# A minibinder for a Campylobacter heme utilization protein

The target is a heme iron utilization protein of the ChuX/HutX family from Campylobacter, and its partner is a 74-residue helical minibinder. All structures and binding effects described here are computed, not measured.

Target sequence: MREKIKALLERNPKISLGEIAKELNISDYEVLLNLPEELCKAAGGERFGEVIKELEGWGEVLFVKNTPNFIIEFRTKIPSGRNAQGFYNFGMGAKGEESHGLGILGGHLRADAIEKIFFVTQTFMGLVTKSVQFYDKNGENIFKIYVARDEKRELSPTQVKAFEEFKAKL

Starting binder sequence: SNAENMTPAEIKQDLYMLRALLGGDGKEAEEDTDEGLTEEQKDTIANPRLFTDHPDPDISSLAKSLIRIIRASN

Structure prediction before any mutation:
């Protein structure tokens, strides 16, 4: 599988992950597992706490969940959160206070359901992207966090640096 | 993907995703020119350009909007 993906990248260096998956008739998860390390490195799901704390420090990012029936995208900071009641709870303070409805990302994530966390550099329709992608134990995407673009639609240099530094330690 | 094998729903989904990745709706160029585009911008603009004459007006309109957004990034 790695050699087939490498051959596609050599033929078309700007091929997207979705196009690779279609060409080879494999899942997005299988593509991510087999990308060259320069494009993708993974952490085990047990490192979620470390990863989410890193993302809290990035400032404004693009949150994405993309399905055929519902495309969710919005710019947000990743708030602090706490583990409670079997979930990681976005926006929950140290005393259990919640910030839902104040324009702060809220949510309840079964962090123990995360199998892999990918740090991905990919081209999509000619646009270079960098993202942190969370996959469950069935190889399904839970959500994605994209490095933000500025007013000139360029990747945030600060977030790119943080992305690459964390990825390098994997 | 090659464009001739995409359904209208797949095209719409990819164009919406491209818009989100570019930072969403925003300033659109008033001039119909590609002068001054970077190599990345040239590569990016080529993709919605495939759909500007698509028979579905939702697709063609979104494609044209994306071209103007990319031109305004300069």
């Amino acid at each position: 599988m790695r050699e087939k993906i490498k051959a596609l990248l050599e033929r078309n260096p700007k091929i997207s992950l979705g196009e690779i998956a279609k060409e080879l008739n494999i899942s997005d998860y299988e593509v991510l597992l087999n990308l060259p390390e320069e494009l993708c490195k993974a952490a085990g799901g047990e490192r979620f706490g470390e990863v989410i704390k890193e993302l809290e420090g990035w400032g404004e990012v693009l949150f994405v969940k993309n399905t055929p029936n519902f495309i969710i995208e919005f710019r947000t900071k990743i708030p602090s959160g706490r583990n409670a009641q079997g979930f990681y709870n976005f926006g929950m303070g140290a005393k259990g206070e919640e910030s839902h409805g104040l324009g702060i990302l809220g949510g309840h994530l079964r962090a123990d359901a995360i199998e892999k966390i990918f740090f991905v550099t990919q081209t999509f329709m000619g646009l270079v992207t960098k993202s942190v992608q969370f996959y469950d134990k069935n190889g399904e995407n839970i959500f994605k966090i994209y490095v933000a673009r500025d007013e000139k639609r360029e990747l945030s240099p600060t977030q790119v640096k943080a992305f690459e530094e964390f990825k390098a330690k994997l | 993907s090659n464009a001739e094998n995409m359904t209208p729903a797949e095209i719409k989904q990819d164009l919406y995703m491209l818009r989100a990745l570019l930072g969403g709706d925003g300033k659109e160029a008033e001039e119909d020119t590609d002068e001054g585009l970077t190599e990345e911008q040239k590569d990016t603009i080529a993709n919605p350009r495939l759909f500007t004459d698509h028979p579905d007006p939702d697709i063609s309109s979104l494609a044209k909007s994306l071209i103007r957004i990319i031109r305004a990034s300069n």

The target site lies mainly on strands, where nonpolar V64, I71, F124 and L127 are joined by N66, T67, T129 and Y146. Loops contribute P68, M125 and G126, along with positively charged K14, K152 and R153.

In the starting design, binder helix 1 lays M17, L18, L21 and L22 on the nonpolar residues. Helix 2 forms hydrogen bonds to the target backbone at M125, G126 and V128, while helix 3 rests against target R153. Each candidate carries one or more swaps and is compared with the baseline, the best design up to that point.

## 1. Q13R

The swap Q13R, in helix 1, gives a better predicted binder and is carried forward. The original glutamine hydrogen-bonds to target N66 and the T67 backbone, and lies against N66 and I71. Arginine keeps the N66 bond and the I71 contact and reaches target P68, but gives up the T67 bond.

Elsewhere, binder D43 meets target G126, while binder E10 loses its salt bridge to target K22 and binder M17 leaves target Y146. This mixed exchange does not clearly explain the gain.

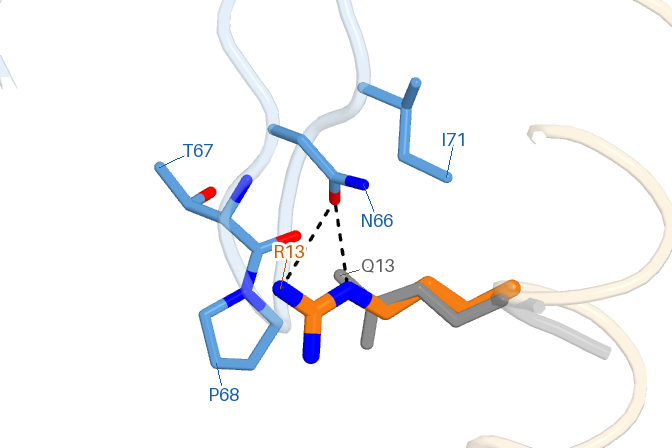
Q13R is shown with target N66, T67, P68 and I71, with the old side chain in gray, the new one in orange and target residues in blue. These views use one predicted model apiece and draw its polar contacts as dashes; a bond that most other predictions lack is treated as absent in the text.

## 2. D14Q and L18R

Together, D14Q and L18R are predicted to be strongly deleterious, and neither is kept. In the baseline, these helix 1 residues cover a nonpolar stretch of the target: D14 touches F124, and L18 touches M125 and L127. The candidate has no reliably modelled binding mode. Burying arginine's charge where leucine fits is a plausible cause, but the effects of the two swaps cannot be separated.

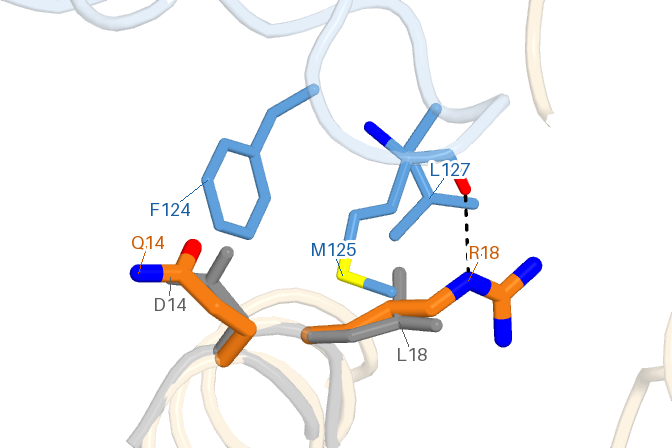
D14Q and L18R are shown with target F124, M125 and L127.

## 3. L22K

Computed binding goes down sharply with the binder swap L22K, so the baseline stands. This helix 1 leucine rests on target L127, and its backbone hydrogen-bonds to target R153. With lysine, the binder's placement becomes too uncertain to assign contacts. The position probably suits a medium-sized aliphatic side chain, whereas lysine brings a positive charge close to both a nonpolar surface and an arginine.

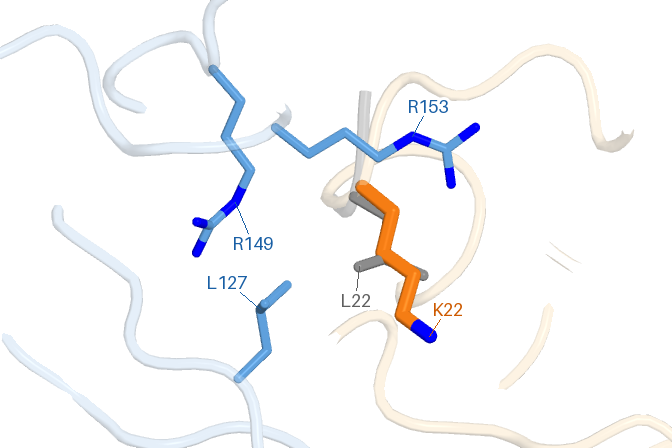
Binder swap L22K appears beside target L127, R149 and R153.

## 4. Q41H

Q41H, in helix 2, is computed to be favorable and joins Q13R in the baseline. Glutamine makes no lasting contact with the target, but histidine lies against target R153 and hydrogen-bonds to its backbone. A flat ring is a good partner for an arginine side chain, so this added packing may account for the gain.

Binder L22 also comes against target R153, and binder R13 adds packing with target T67 and a bond to the N66 backbone. Binder D43 and I69 lose touch with target G126 and R153, respectively.

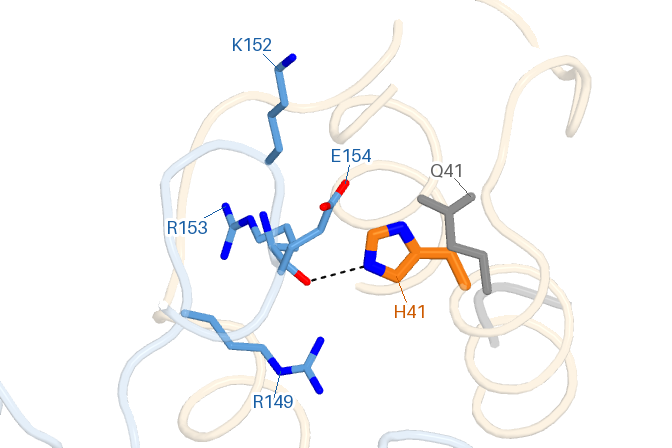
Q41H is drawn with target R149, K152, R153 and E154.

## 5. D43P

The D43P candidate is a far poorer predicted binder and is set aside. Binder D43, in helix 2, forms a salt bridge with target K14, and no dependable complex emerges once it is replaced. Proline removes the negative charge and also lacks the backbone NH that a helix uses for hydrogen bonding. Either the lost ion pair or a distorted helix could be responsible.

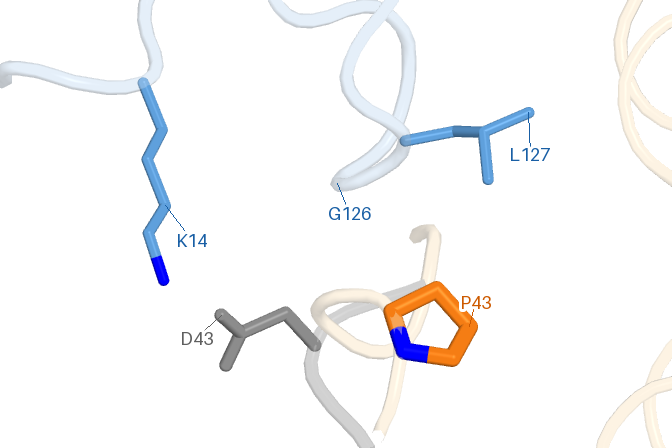
D43P is overlaid on the earlier design's pose, with target K14, G126 and L127.

## 6. N2Y

N2Y is predicted to be neutral, and the baseline is unchanged. In the binder's N-terminal loop, asparagine only grazes target E19, whereas the larger tyrosine settles against it. A contact made from a chain end, which is often mobile and exposed, may be worth little.

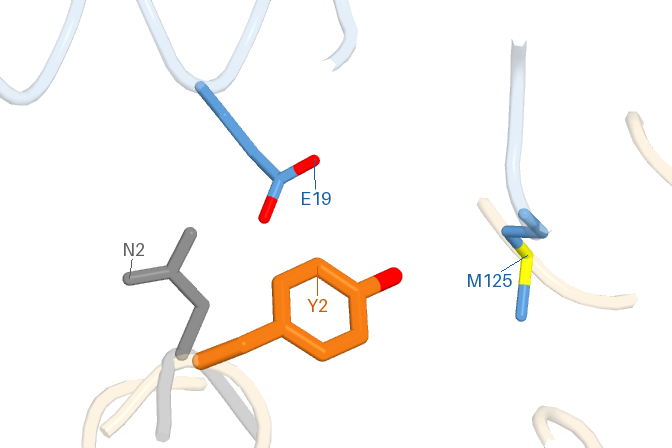
N2Y is shown with target E19 and M125.

## 7. T44V

Computed binding holds about level with T44V, which is not adopted. The helix 2 threonine hydrogen-bonds to the backbone of target G126 and touches L127. Valine is similar in shape but has no hydroxyl, and simply packs against both residues. Binder R13 meanwhile loses its bond to the target N66 backbone and its packing with T67. Nonpolar contact seems to compensate roughly for what is lost.

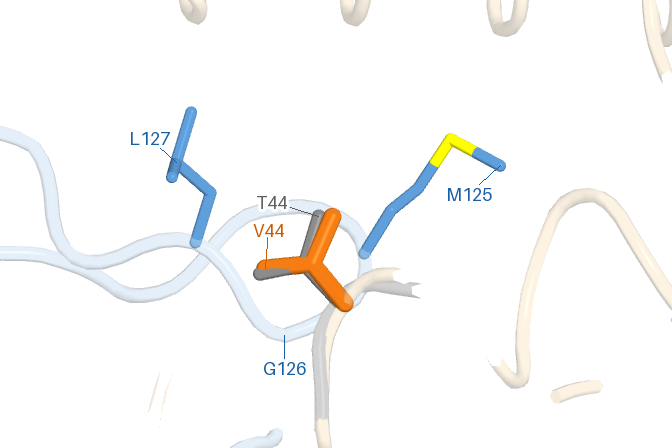
T44V appears with target M125, G126 and L127.

## 8. R13K

The swap R13K is computed to be neither favorable nor unfavorable, so arginine stays. Lysine retains the hydrogen bonds to target N66 and the T67 backbone, as well as the contact with I71. It lacks arginine's bond to the N66 backbone and its packing against T67 and P68, which suggests that those extra contacts are dispensable.

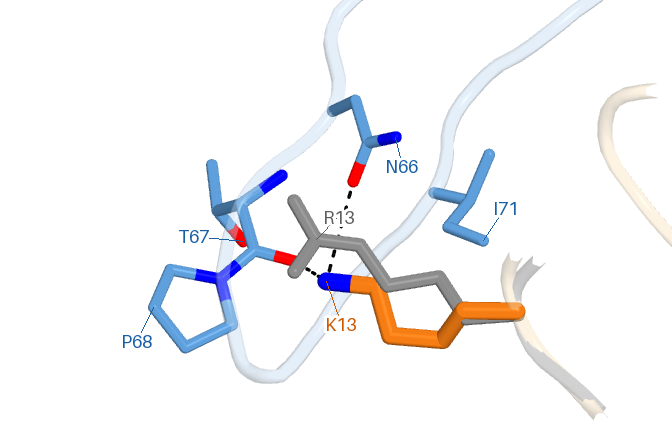
R13K is drawn with target N66, T67, P68 and I71.

## 9. N2Y and D53N

Combining N2Y with D53N leaves computed binding about where it is, and neither swap is retained. The tyrosine now reaches target M125 as well as E19. Binder position 53 lies in a loop and has no persistent target contact as either aspartate or asparagine. Once again, more contact from the N-terminus brings no evident predicted benefit.

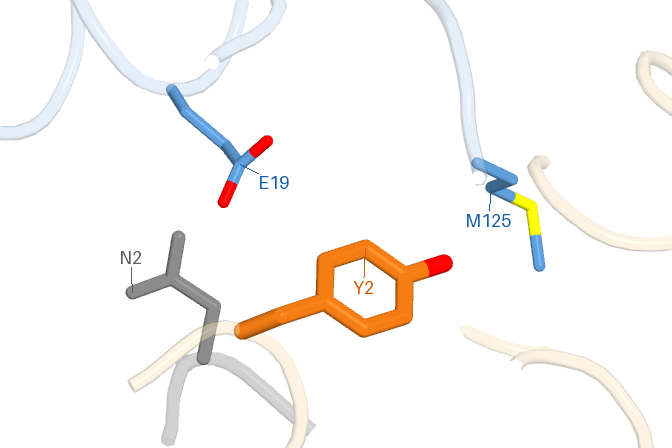
The N2Y swap is shown beside target E19 and M125.

## 10. T44V and I70V

The pair T44V and I70V is predicted to be neutral, leaving the baseline in place. Binder V44 again trades the hydrogen bond to target G126 for packing, while staying against L127. Position 70, in helix 3, does not steadily engage the target with either side chain. Its neighbor I69 regains contact with target R153, to no apparent advantage.

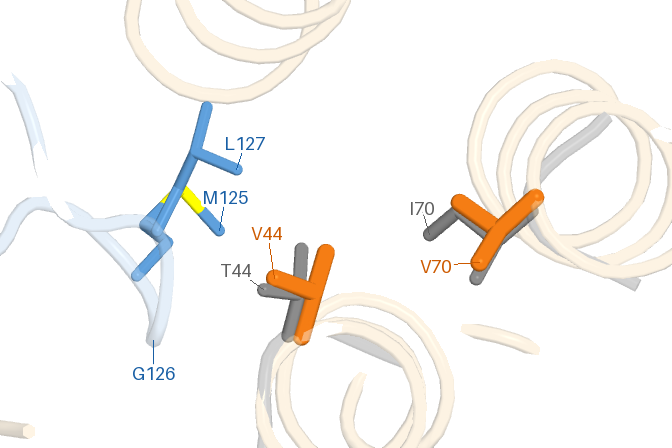
T44V and I70V are shown with target M125, G126 and L127.

## 11. R13N

With R13N, the candidate is about as good a predicted binder as the baseline, which keeps its arginine. Asparagine drops the bonds to target N66 and T67, bonds instead to the P68 backbone and still touches I71. Binder S73 loses contact with target K152.

Neither length nor positive charge therefore appears essential at position 13. Every residue tried there combines a hydrogen bond with packing against target I71. Since that includes glutamine, the earlier gain from Q13R remains unexplained.

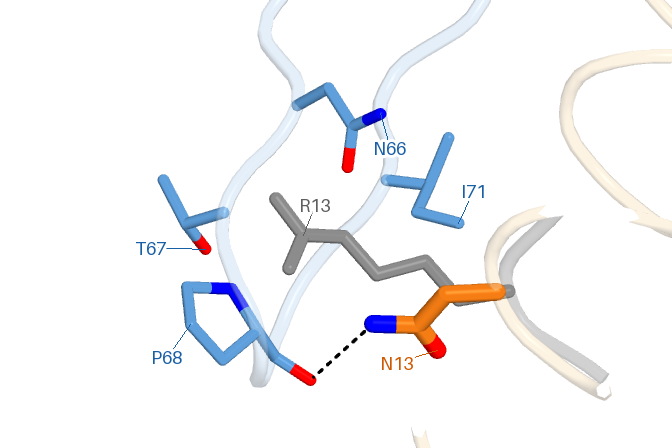
R13N appears with target N66, T67, P68 and I71.

## 12. F51L

F51L makes little difference to computed binding and is not carried forward. The helix 2 phenylalanine only brushes target M125, and the smaller leucine has no sustained target contact. Binder I69 again meets target R153. So marginal a contact with M125 apparently costs little to remove.

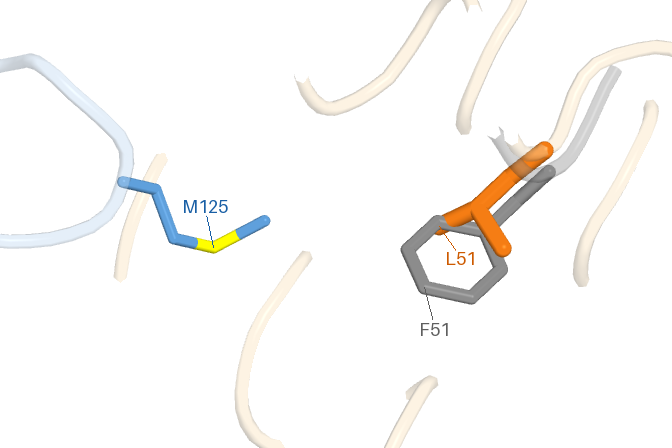
F51L is drawn with target M125.

## 13. T44V and P48V

Computed binding goes up when T44V and P48V are made together, and both helix 2 swaps enter the baseline. As before, V44 lies against target G126 and L127 without threonine's hydrogen bond. Position 48 makes no regular target contact as either proline or valine.

Other binder residues gain contacts: L18 with target F124, F51 with M125 and I69 with R153. In exchange, binder L22 stops packing against target R153, and binder N47 loses its bond to the target M125 backbone.

Because T44V alone is predicted to be neutral on the same baseline, P48V appears to make the difference, either by itself or in concert with V44. Removing a proline may let helix 2 settle differently against the target, although the contacts do not establish this.

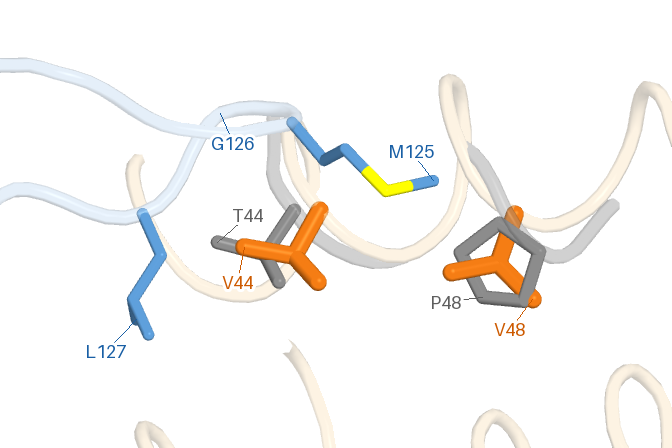
T44V and P48V are shown with target M125, G126 and L127.

## 14. L22Y

The binder swap L22Y is computed to be highly unfavorable, so leucine remains. Tyrosine touches target L127 and R153, but the hydrogen bond from its backbone to R153 is gone.

Contacts also shift along helix 1. Binder E10 recovers its salt bridge with target K22, and binder M17 exchanges target N66 for Y146. Binder R13 loses its packing with target T67 and its bond to the N66 backbone. The bulky ring may displace the helix, which would fit the lysine result in pointing to a need for leucine's size and nonpolar character.

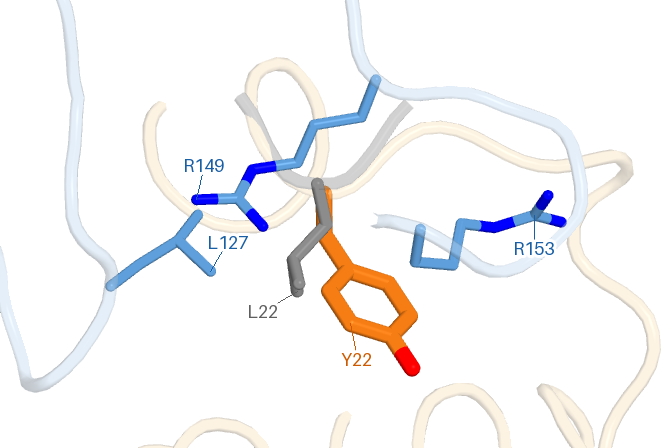
Binder swap L22Y appears with target L127, R149 and R153.

## 15. H41F

H41F is predicted to be neutral, and histidine is retained. Phenylalanine still lies against target R153, although its ring cannot make histidine's hydrogen bond to that residue's backbone. Binder S73 also parts from target K152. The similar showing of the two rings suggests that packing against the arginine matters more here than the hydrogen bond.

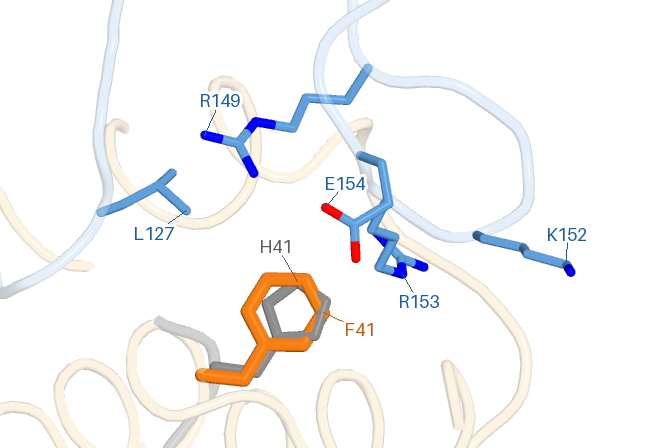
H41F is drawn with target L127, R149, K152, R153 and E154.

## The final design

The best design overall is candidate 13, which carries Q13R, Q41H, T44V and P48V. It is a far better predicted binder than the starting design, and its interface is modelled with confidence.

Final binder sequence: SNAENMTPAEIKRDLYMLRALLGGDGKEAEEDTDEGLTEEHKDVIANVRLFTDHPDPDISSLAKSLIRIIRASN

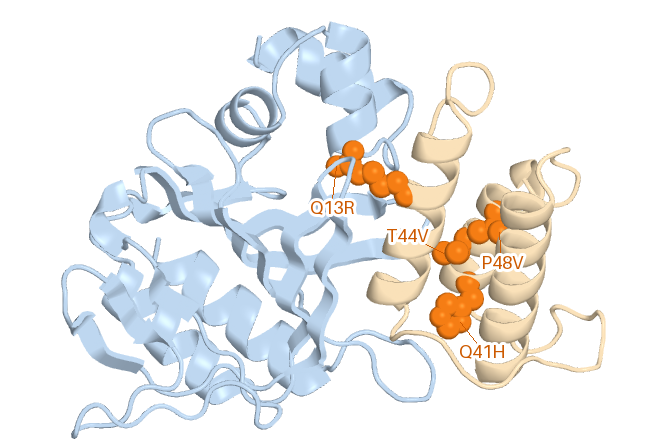
The whole final complex shows the target in pale blue and the binder in pale orange, with side chains that differ from the start as orange spheres.

## What this target wants from a binder

The predictions favor a nonpolar face on helix 1, where binder M17, L18, L21 and L22 cover target V64, F124, M125, L127 and Y146. The clearest preference is for leucine at position 22, while the roles of M17 and L21 rest on modelled contacts alone. Position 13 suits a polar side chain that can hydrogen-bond near target N66 to P68 while touching I71, with arginine, lysine and asparagine faring alike.

On helix 2, the predictions favor a ring at position 41 against target R153, and aspartate over proline at position 43, opposite target K14. They also favor valines at 44 and 48 together, although only V44 steadily touches the target. Binder E40, never varied, completes this side of the modelled interface with a salt bridge to target R149 and a bond to the V128 backbone.

The swaps to avoid, by these predictions, are lysine or tyrosine at binder position 22, proline at 43, and the D14Q and L18R pair. Those tried at peripheral positions 2, 51, 53 and 70 leave computed binding about the same.